Substitutions in a nanobody against a cupin domain protein

The target is a cupin domain-containing protein from Streptosporangiaceae: EVVTFRHPGGGSARLLVGTDAPAILELWDWRLGPGEHHDGDAHPAGTREMLTVLEGQLTLSVYGRSHVVGPGEAVVFSADRPHRYANEHDEPLRFVMVVTEPPAPPDVLAENPHMTDE

The starting nanobody, numbered sequentially rather than by an antibody scheme: QVQLQESGGGLVQAGGSLRLSCTASGRTSSVKVMGWFRQAPGKDREFVAAISWSDGRTDNAGSVKGRFTISRDNAKNTVYLQMNSLKPEDTAVYYCAATLAYSYRSGWLYNYWGQGTQVTVSS

The two are predicted to dock like this:
Amino acid sequence: EVVTFRHPGGGSARLLVGTDAPAILELWDWRLGPGEHHDGDAHPAGTREMLTVLEGQLTLSVYGRSHVVGPGEAVVFSADRPHRYANEHDEPLRFVMVVTEPPAPPDVLAENPHMTDE
Amino acid sequence: QVQLQESGGGLVQAGGSLRLSCTASGRTSSVKVMGWFRQAPGKDREFVAAISWSDGRTDNAGSVKGRFTISRDNAKNTVYLQMNSLKPEDTAVYYCAATLAYSYRSGWLYNYWGQGTQVTVSS
């Protein structure tokens, strides 16, 4: 039930629990070793992420700015734009994150080239 | 557990076209993104294209932009990769992949992989 993704540098992302679509709500446990980072793609419109740092220092880049989040601190941000989680320090980083995604908008496939039922 | 089944690979002359299909089965309700990666002999696996299941947004690697189109059929749990104007450098094993994470390009965040299908583009 817990799904684990292993970062090549030794860190990990673990999906601890979540709901099915639509209206996704998920709880994640992220770990990044010193110098590791992840560049997050823009998620579907309206997706928000809320996180709190348990160990280390997180550098969160979003909205064209970088923010350092330390242990016991928390942030919420709009994840429907490019964003980055980085550990720019020598200690392990661990943070817990909630992801929410609203229901999908009406059928957007009609706007894309398609070889099948379009 | 999600199972992925690819089809549509083969041998084609440069300038030709192929369409790859990938059907997902099993516990697919939480899949967020499906995509295609490829691996040429002696090279690392690289991102090709991906599509968001919830809103249909796509992302393509620069090397295939304008030539490859990813699309989906939600009713069939199937994604397609239409490959046009194929070049010899497109020769590779193409892997369908699916993930429960919001990731398009980062292969380490894909946890379900197909067996791969060979695409060979002759000069």
């Amino acid at each position: 039930e817990v799904v684990t993704f292993r970062h090549p540098g030794g860190g990990s992302a673990r999906l601890l629990v979540g709901t099915d679509a639509p209206a996704i709500l998920e709880l994640w446990d992220w770990r990044l070793g010193p110098g590791e980072h992840h560049d997050g793609d823009a998620h579907p419109a309206g997706t928000r992420e809320m996180l709190t740092v348990l160990e280390g220092q997180l550098t969160l880049s979003v909205y064209g700015r970088s923010h350092v989040v330390g242990p016991g601190e928390a942030v919420v941000f709009s994840a429907d734009r490019p964003h980055r989680y980085a550990n720019e320090h020598d200690e392990p980083l661990r943070f817990v994150m909630v992801v929410t995604e609203p229901p999908a908008p009406p059928d957007v496939l009609a706007e894309n080239p398609h070889m099948t039922d379009e | 557990q999600v199972q992925l089944q690819e089809s549509g690979g083969g041998l084609v002359q440069a300038g030709g076209s192929l369409r790859l299909s990938c059907t997902a089965s099993g516990r697919t309700s939480s899949v967020k993104v499906m995509g295609w990666f490829r691996q040429a002999p002696g090279k690392d696996r690289e991102f090709v294209a991906a599509i968001s299941w919830s809103d249909g947004r796509t992302d393509n690697a620069g090397s295939v932009k304008g030539r490859f189109t990813i699309s989906r059929d939600n009713a069939k749990n199937t994604v397609y990769l239409q490959m046009n104007s194929l070049k010899p450098e497109d020769t590779a094993v193409y892997y369908c992949a699916a993930t429960l994470a919001y990731s398009y390009r980062s292969g380490w965040l894909y946890n379900y992989w197909g067996q791969g299908t060979q695409v060979t583009v002759s000069s």

Every structure and outcome here comes from computational prediction, with nothing measured in an assay.

What happens with Y104A+N111L in the binder's CDR3? Y104 lies against target D41 and hydrogen-bonds to it through its own backbone, while N111 rests on target V3 and F5.

Result: The mutant scores far below the starting design and has no reliable pose. Lost packing at D41 may contribute, but either substitution could be responsible.

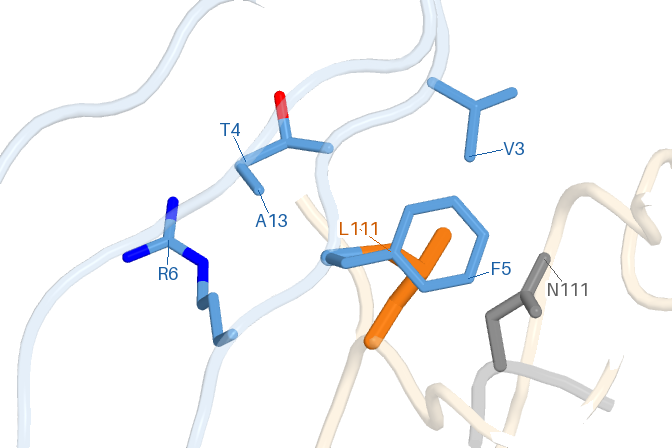
N111L near target V3, F5 and R6, with the old side chain gray, the new one orange and target residues blue. The close-ups each come from a single predicted structure, whose polar contacts are dashed; the text goes by what most predictions agree on, which may be fewer bonds.

How does S106G fare, given that this CDR3 serine only grazes target H38 and D39?

Result: It is predicted to boost binding and becomes the incumbent. G106 brushes target D41 and the binder shifts. Binder K32 switches its salt bridge from target E26 to D20, S29 and S30 lose their hydrogen bonds to D20, and R57 and Y102 gain packing on target P44 and I24, respectively. Glycine's flexibility may let the loop settle differently.

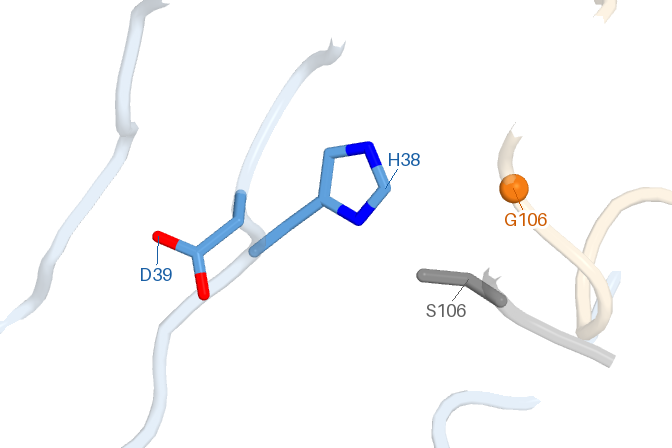
S106G beside target H38 and D39.

What about Y102F+Y104M? Binder Y102 now sits on target I24 and E26, hydrogen-bonding to E26 and the backbone of A21. Y104 has no lasting contact.

Result: The pair scores above the incumbent and is carried forward. In a shifted pose, F102 lies on target A42, H43 and P44, M104 packs and backbone-bonds with target D41, and binder K32 returns to E26. Shedding the hydroxyl may help the ring relocate, though neither substitution is tested alone.

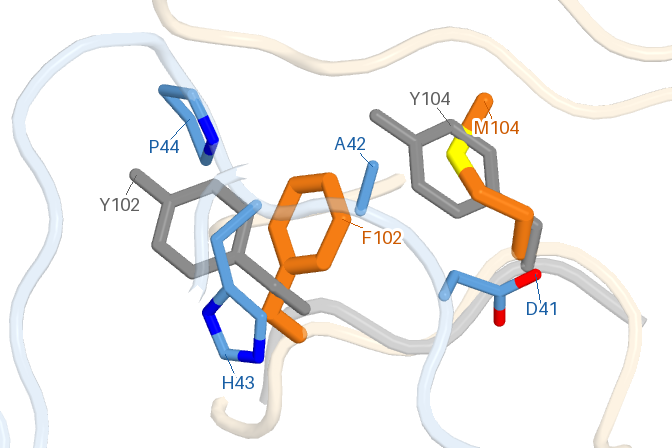
Y102F+Y104M near target D41 to P44, with the old binder overlaid on the new pose.

What does T99S+A101P do to CDR3? T99 skims target F5, and A101 nestles against target F5 and W28.

Result: It is predicted to be severely damaging, and no dependable pose emerges. Proline may distort the backbone beside these aromatics, but the serine's share is unknown.

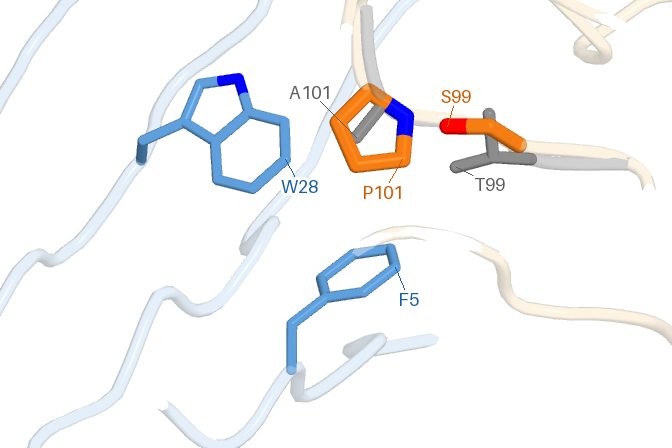
A101P and T99S overlaid on the incumbent's pose near target F5 and W28.

Binder R105, in CDR3, makes only glancing contact with target D41. What follows from R105L?

Result: Predicted binding diminishes sharply, even though L105 packs on D41 as the pose moves. A positive charge probably suits this acidic neighbor better than a hydrocarbon does.

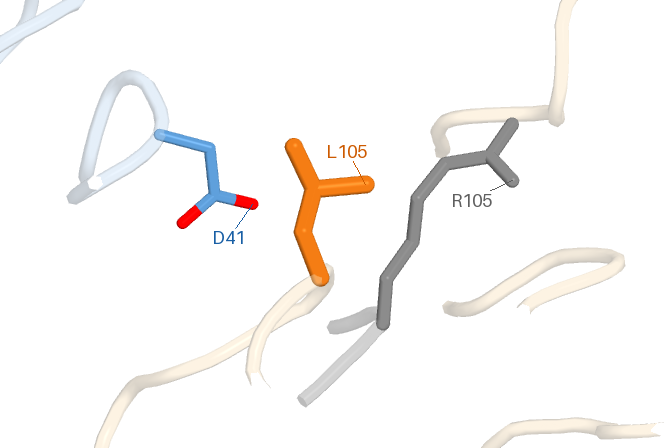
R105L beside target D41.

How does F102Y+N111P compare? Binder F102 covers target A42, H43 and P44, and N111 leans on target F5.

Result: It scores far below the incumbent. Both new residues keep the same partners, so the contacts offer no explanation.

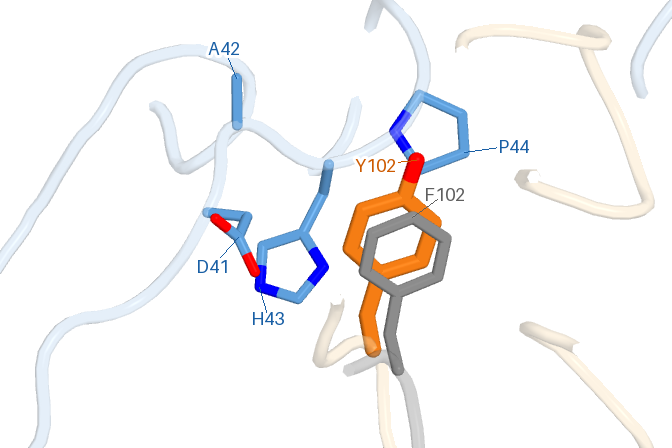
F102Y beside target D41 to P44.

What of S30T+T99S? S30, in CDR1, again hydrogen-bonds to target D20 in the incumbent, and T99 lightly touches target F5.

Result: The pair is predicted to diminish binding. The binder shifts, T30 merely grazes D20, and S99 has no stable partner. Losing the hydrogen bond without a replacement may be part of the cost.

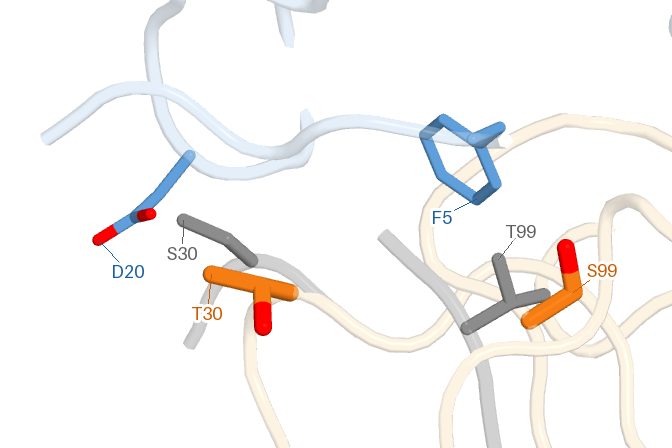
S30T+T99S with target F5 and D20.

S103, in CDR3, just reaches target D41. What comes of S103H?

Result: The mutant scores below the incumbent. H103 only brushes target H38, D41 and H43. As the pose moves, binder K32 loses its salt bridge to E26, and R57 trades hydrogen bonds to the target's A42 and H43 backbone for new packing and a salt bridge to target E101. The larger ring may displace the binder while gripping little itself.

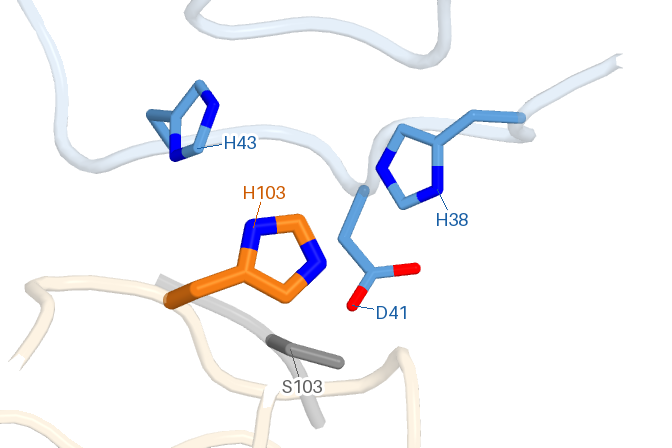
S103H among target H38, D41 and H43.

Where does S30L+T99S+A101G land? It alters the binder's hydrogen bond to target D20, its light touch on F5, and the methyl group against F5 and W28, respectively.

Result: Far below the incumbent, with no trustworthy pose. Leucine's side chain cannot hydrogen-bond and glycine has no methyl to pack, so several losses may add up.

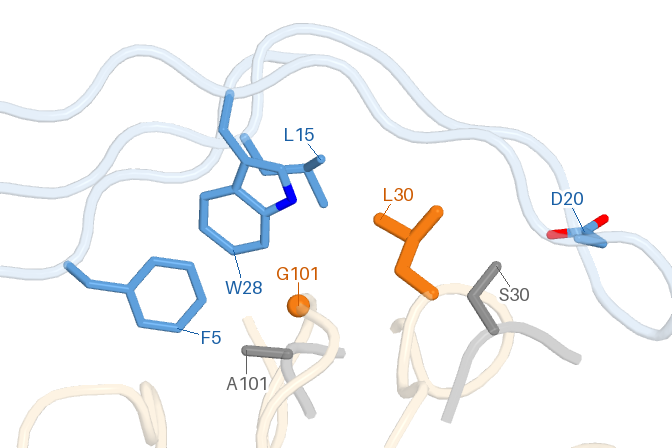
A101G and S30L with target F5, L15, D20 and W28.

L109, in CDR3, packs against target F5 and H38. What is the effect of L109I?

Result: This single swap is predicted to be highly damaging and leaves the pose uncertain. Isoleucine is similarly hydrophobic but branches nearer the backbone, so shape probably matters here.

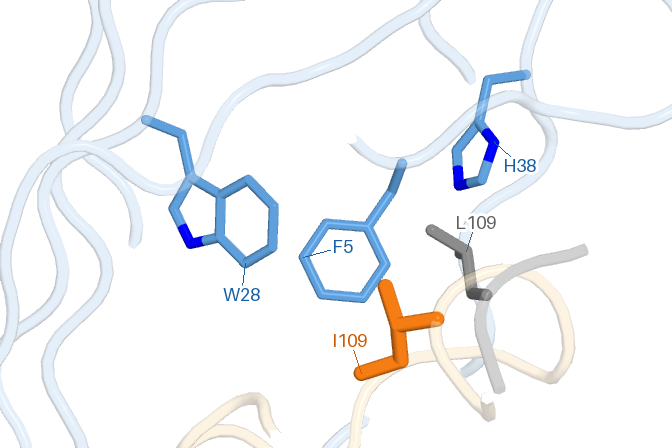
L109I near target F5, W28 and H38.

How does R57Y+M104Y+N111P perform? R57, in CDR2, hydrogen-bonds to the backbone of target A42 and H43. M104 lies on target D41, and N111 on target F5.

Result: Predicted binding falls steeply, and the binder cannot be placed reliably. Removing arginine's hydrogen bonds or stiffening CDR3 with proline could each contribute.

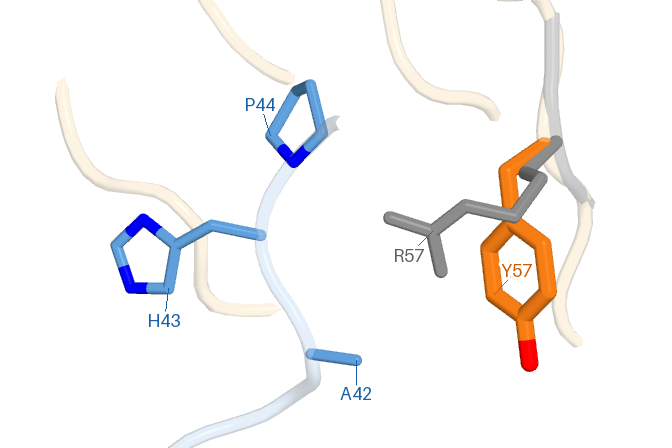
R57Y overlaid on the incumbent's pose near target A42, H43 and P44.

And S29P+F102H+L109F? S29, in CDR1, grazes target D20, F102 covers target A42 to P44, and L109 meets target F5 and H38.

Result: The mutant scores far below the incumbent and docks differently. P29 has no steady partner, H102 moves to target T19, I24 and E26, and F109 adds target W28 and W30 to its contacts. The bulkier ring may force a poorer overall fit, though its effect is not isolated.

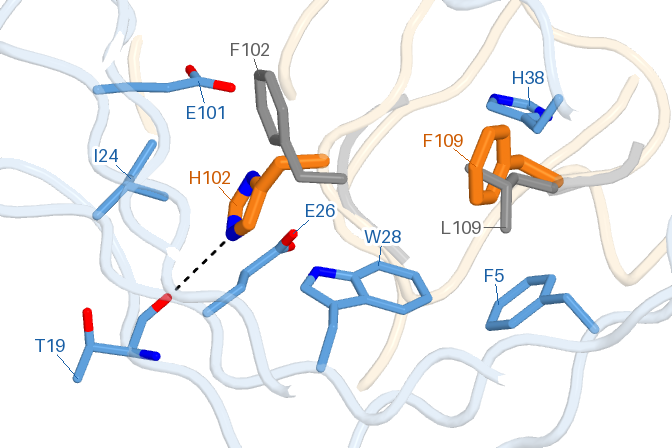
F102H and L109F near target F5, I24, E26, W28 and H38, with the old binder overlaid on the new pose.

What does S29R+S103K bring? These binder serines sit at the fringes of target D20 and D41, respectively.

Result: It is predicted to be strongly damaging, with no credible pose. Positive charges might seem suited to aspartates, but these long side chains may not fit.

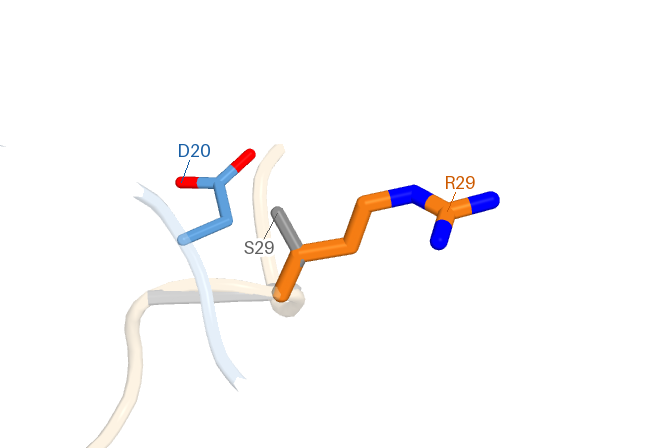
S29R overlaid on the incumbent's pose near target D20.

What happens with R57S+F102Y+W108F? Binder R57 and F102 both engage the target's A42 to P44 loop. W108, in CDR3, fills a site lined by target F5, R6, H7, P8, A13, W30 and H38.

Result: The mutant scores far below the incumbent and lacks a reliable pose. The three substitutions cannot be separated here.

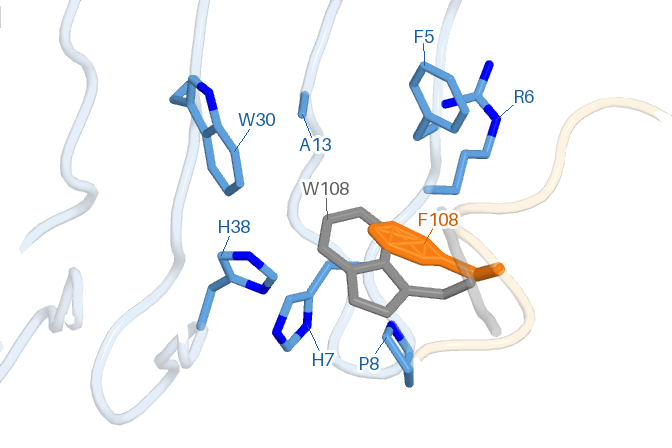
W108F overlaid on the incumbent's pose among target F5 to P8, A13, W30 and H38.

What does W108F do alone in that same site?

Result: It is enough to diminish predicted binding greatly. F108 keeps most of tryptophan's partners but no longer reaches target A13. Binder A101 loses target F5, while N111 gains target V3. The smaller ring probably underfills the site.

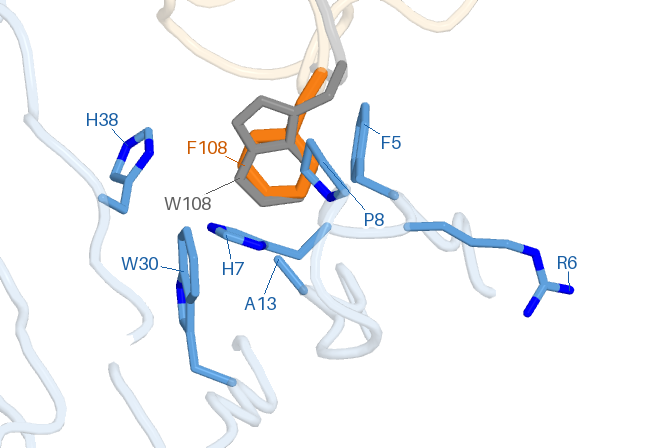
W108F among target F5 to P8, A13, W30 and H38.

How does S30R+S52R+M104Y fare? Binder S30 hydrogen-bonds to target D20, S52 in CDR2 skims target P44, and M104 rests on target D41.

Result: The combination is predicted to be advantageous and becomes the incumbent. R30 forms a salt bridge and a hydrogen bond with target E1, R52 pairs with target E101, and the restored Y104 keeps methionine's D41 contacts. The pose shifts, taking binder K32 to target D20 and F102 to target I24. The new charge pairs plausibly help, but no substitution can be credited individually.

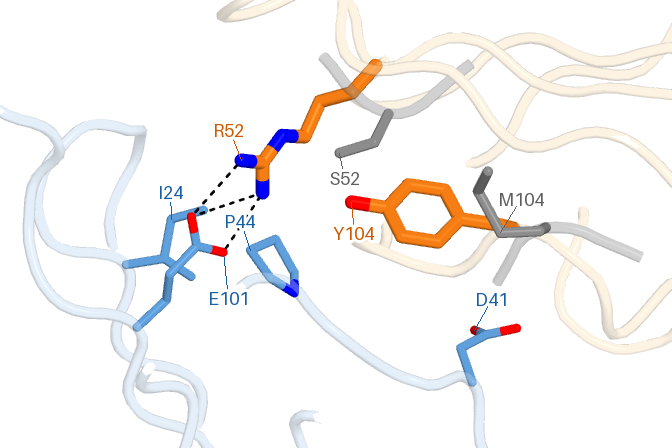
M104Y and S52R with target I24, D41, P44 and E101.

What about G26R+F102W? G26, in CDR1, brushes target D117 and E118. F102 lies on target I24 and hydrogen-bonds through its backbone to target E26.

Result: It scores far below the incumbent. R26 finds no lasting partner, W102 moves to target H43, P44 and E101, and binder R30 loses its hydrogen bond to E1. The larger ring may push the binder out of position, though the arginine could also be responsible.

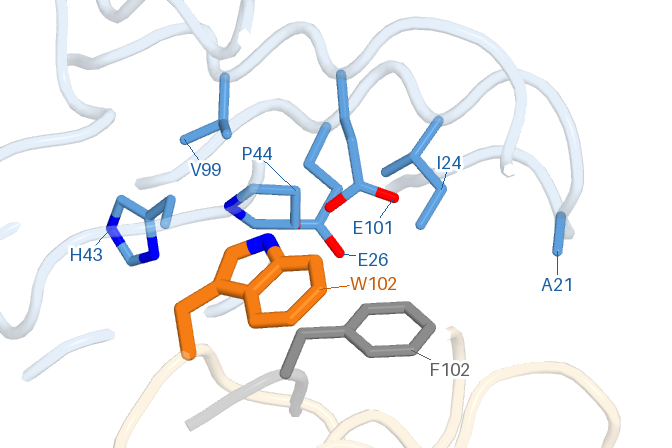
F102W near target I24, E26, H43, P44 and E101.

The best design is S30R+S52R+Y102F+S106G, which scores far above the start and has a confidently predicted interface: QVQLQESGGGLVQAGGSLRLSCTASGRTSRVKVMGWFRQAPGKDREFVAAIRWSDGRTDNAGSVKGRFTISRDNAKNTVYLQMNSLKPEDTAVYYCAATLAFSYRGGWLYNYWGQGTQVTVSS

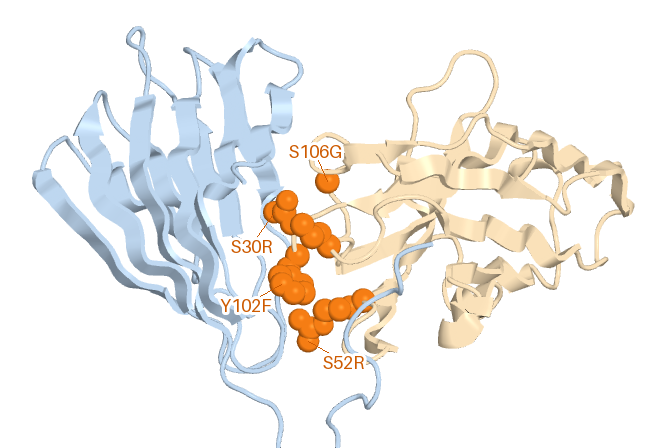
The final complex, with the target pale blue, the binder pale orange and side chains that differ from the start as orange spheres.

What does this target want from a binder? The predictions favor a CDR3 that fits its aromatic surface closely: tryptophan at 108 in the site around target F5, W30 and H38, leucine at 109 against F5 and H38, and alanine at 101 against F5 and W28. They also favor flexible glycine at 106, a small residue at 103 and arginine at 105 near target D41. Phenylalanine at 102 and tyrosine or methionine at 104 appear in the higher-scoring mutants, though only tested in combinations.

Around that core, the best model pairs binder R30, K32 and R52 with target E1, D20 and E101, respectively. Binder T28, S29, V31, M34, W53 and framework N77 hold the target's H114 to D117 tail, a contact these mutants scarcely probe.

The predictions argue against shrinking W108, reshaping L109 or making R105 hydrophobic. Prolines and replacements for R57 appear only in poorly scoring combinations, and placing a positive charge near an acidic residue does not by itself ensure a gain.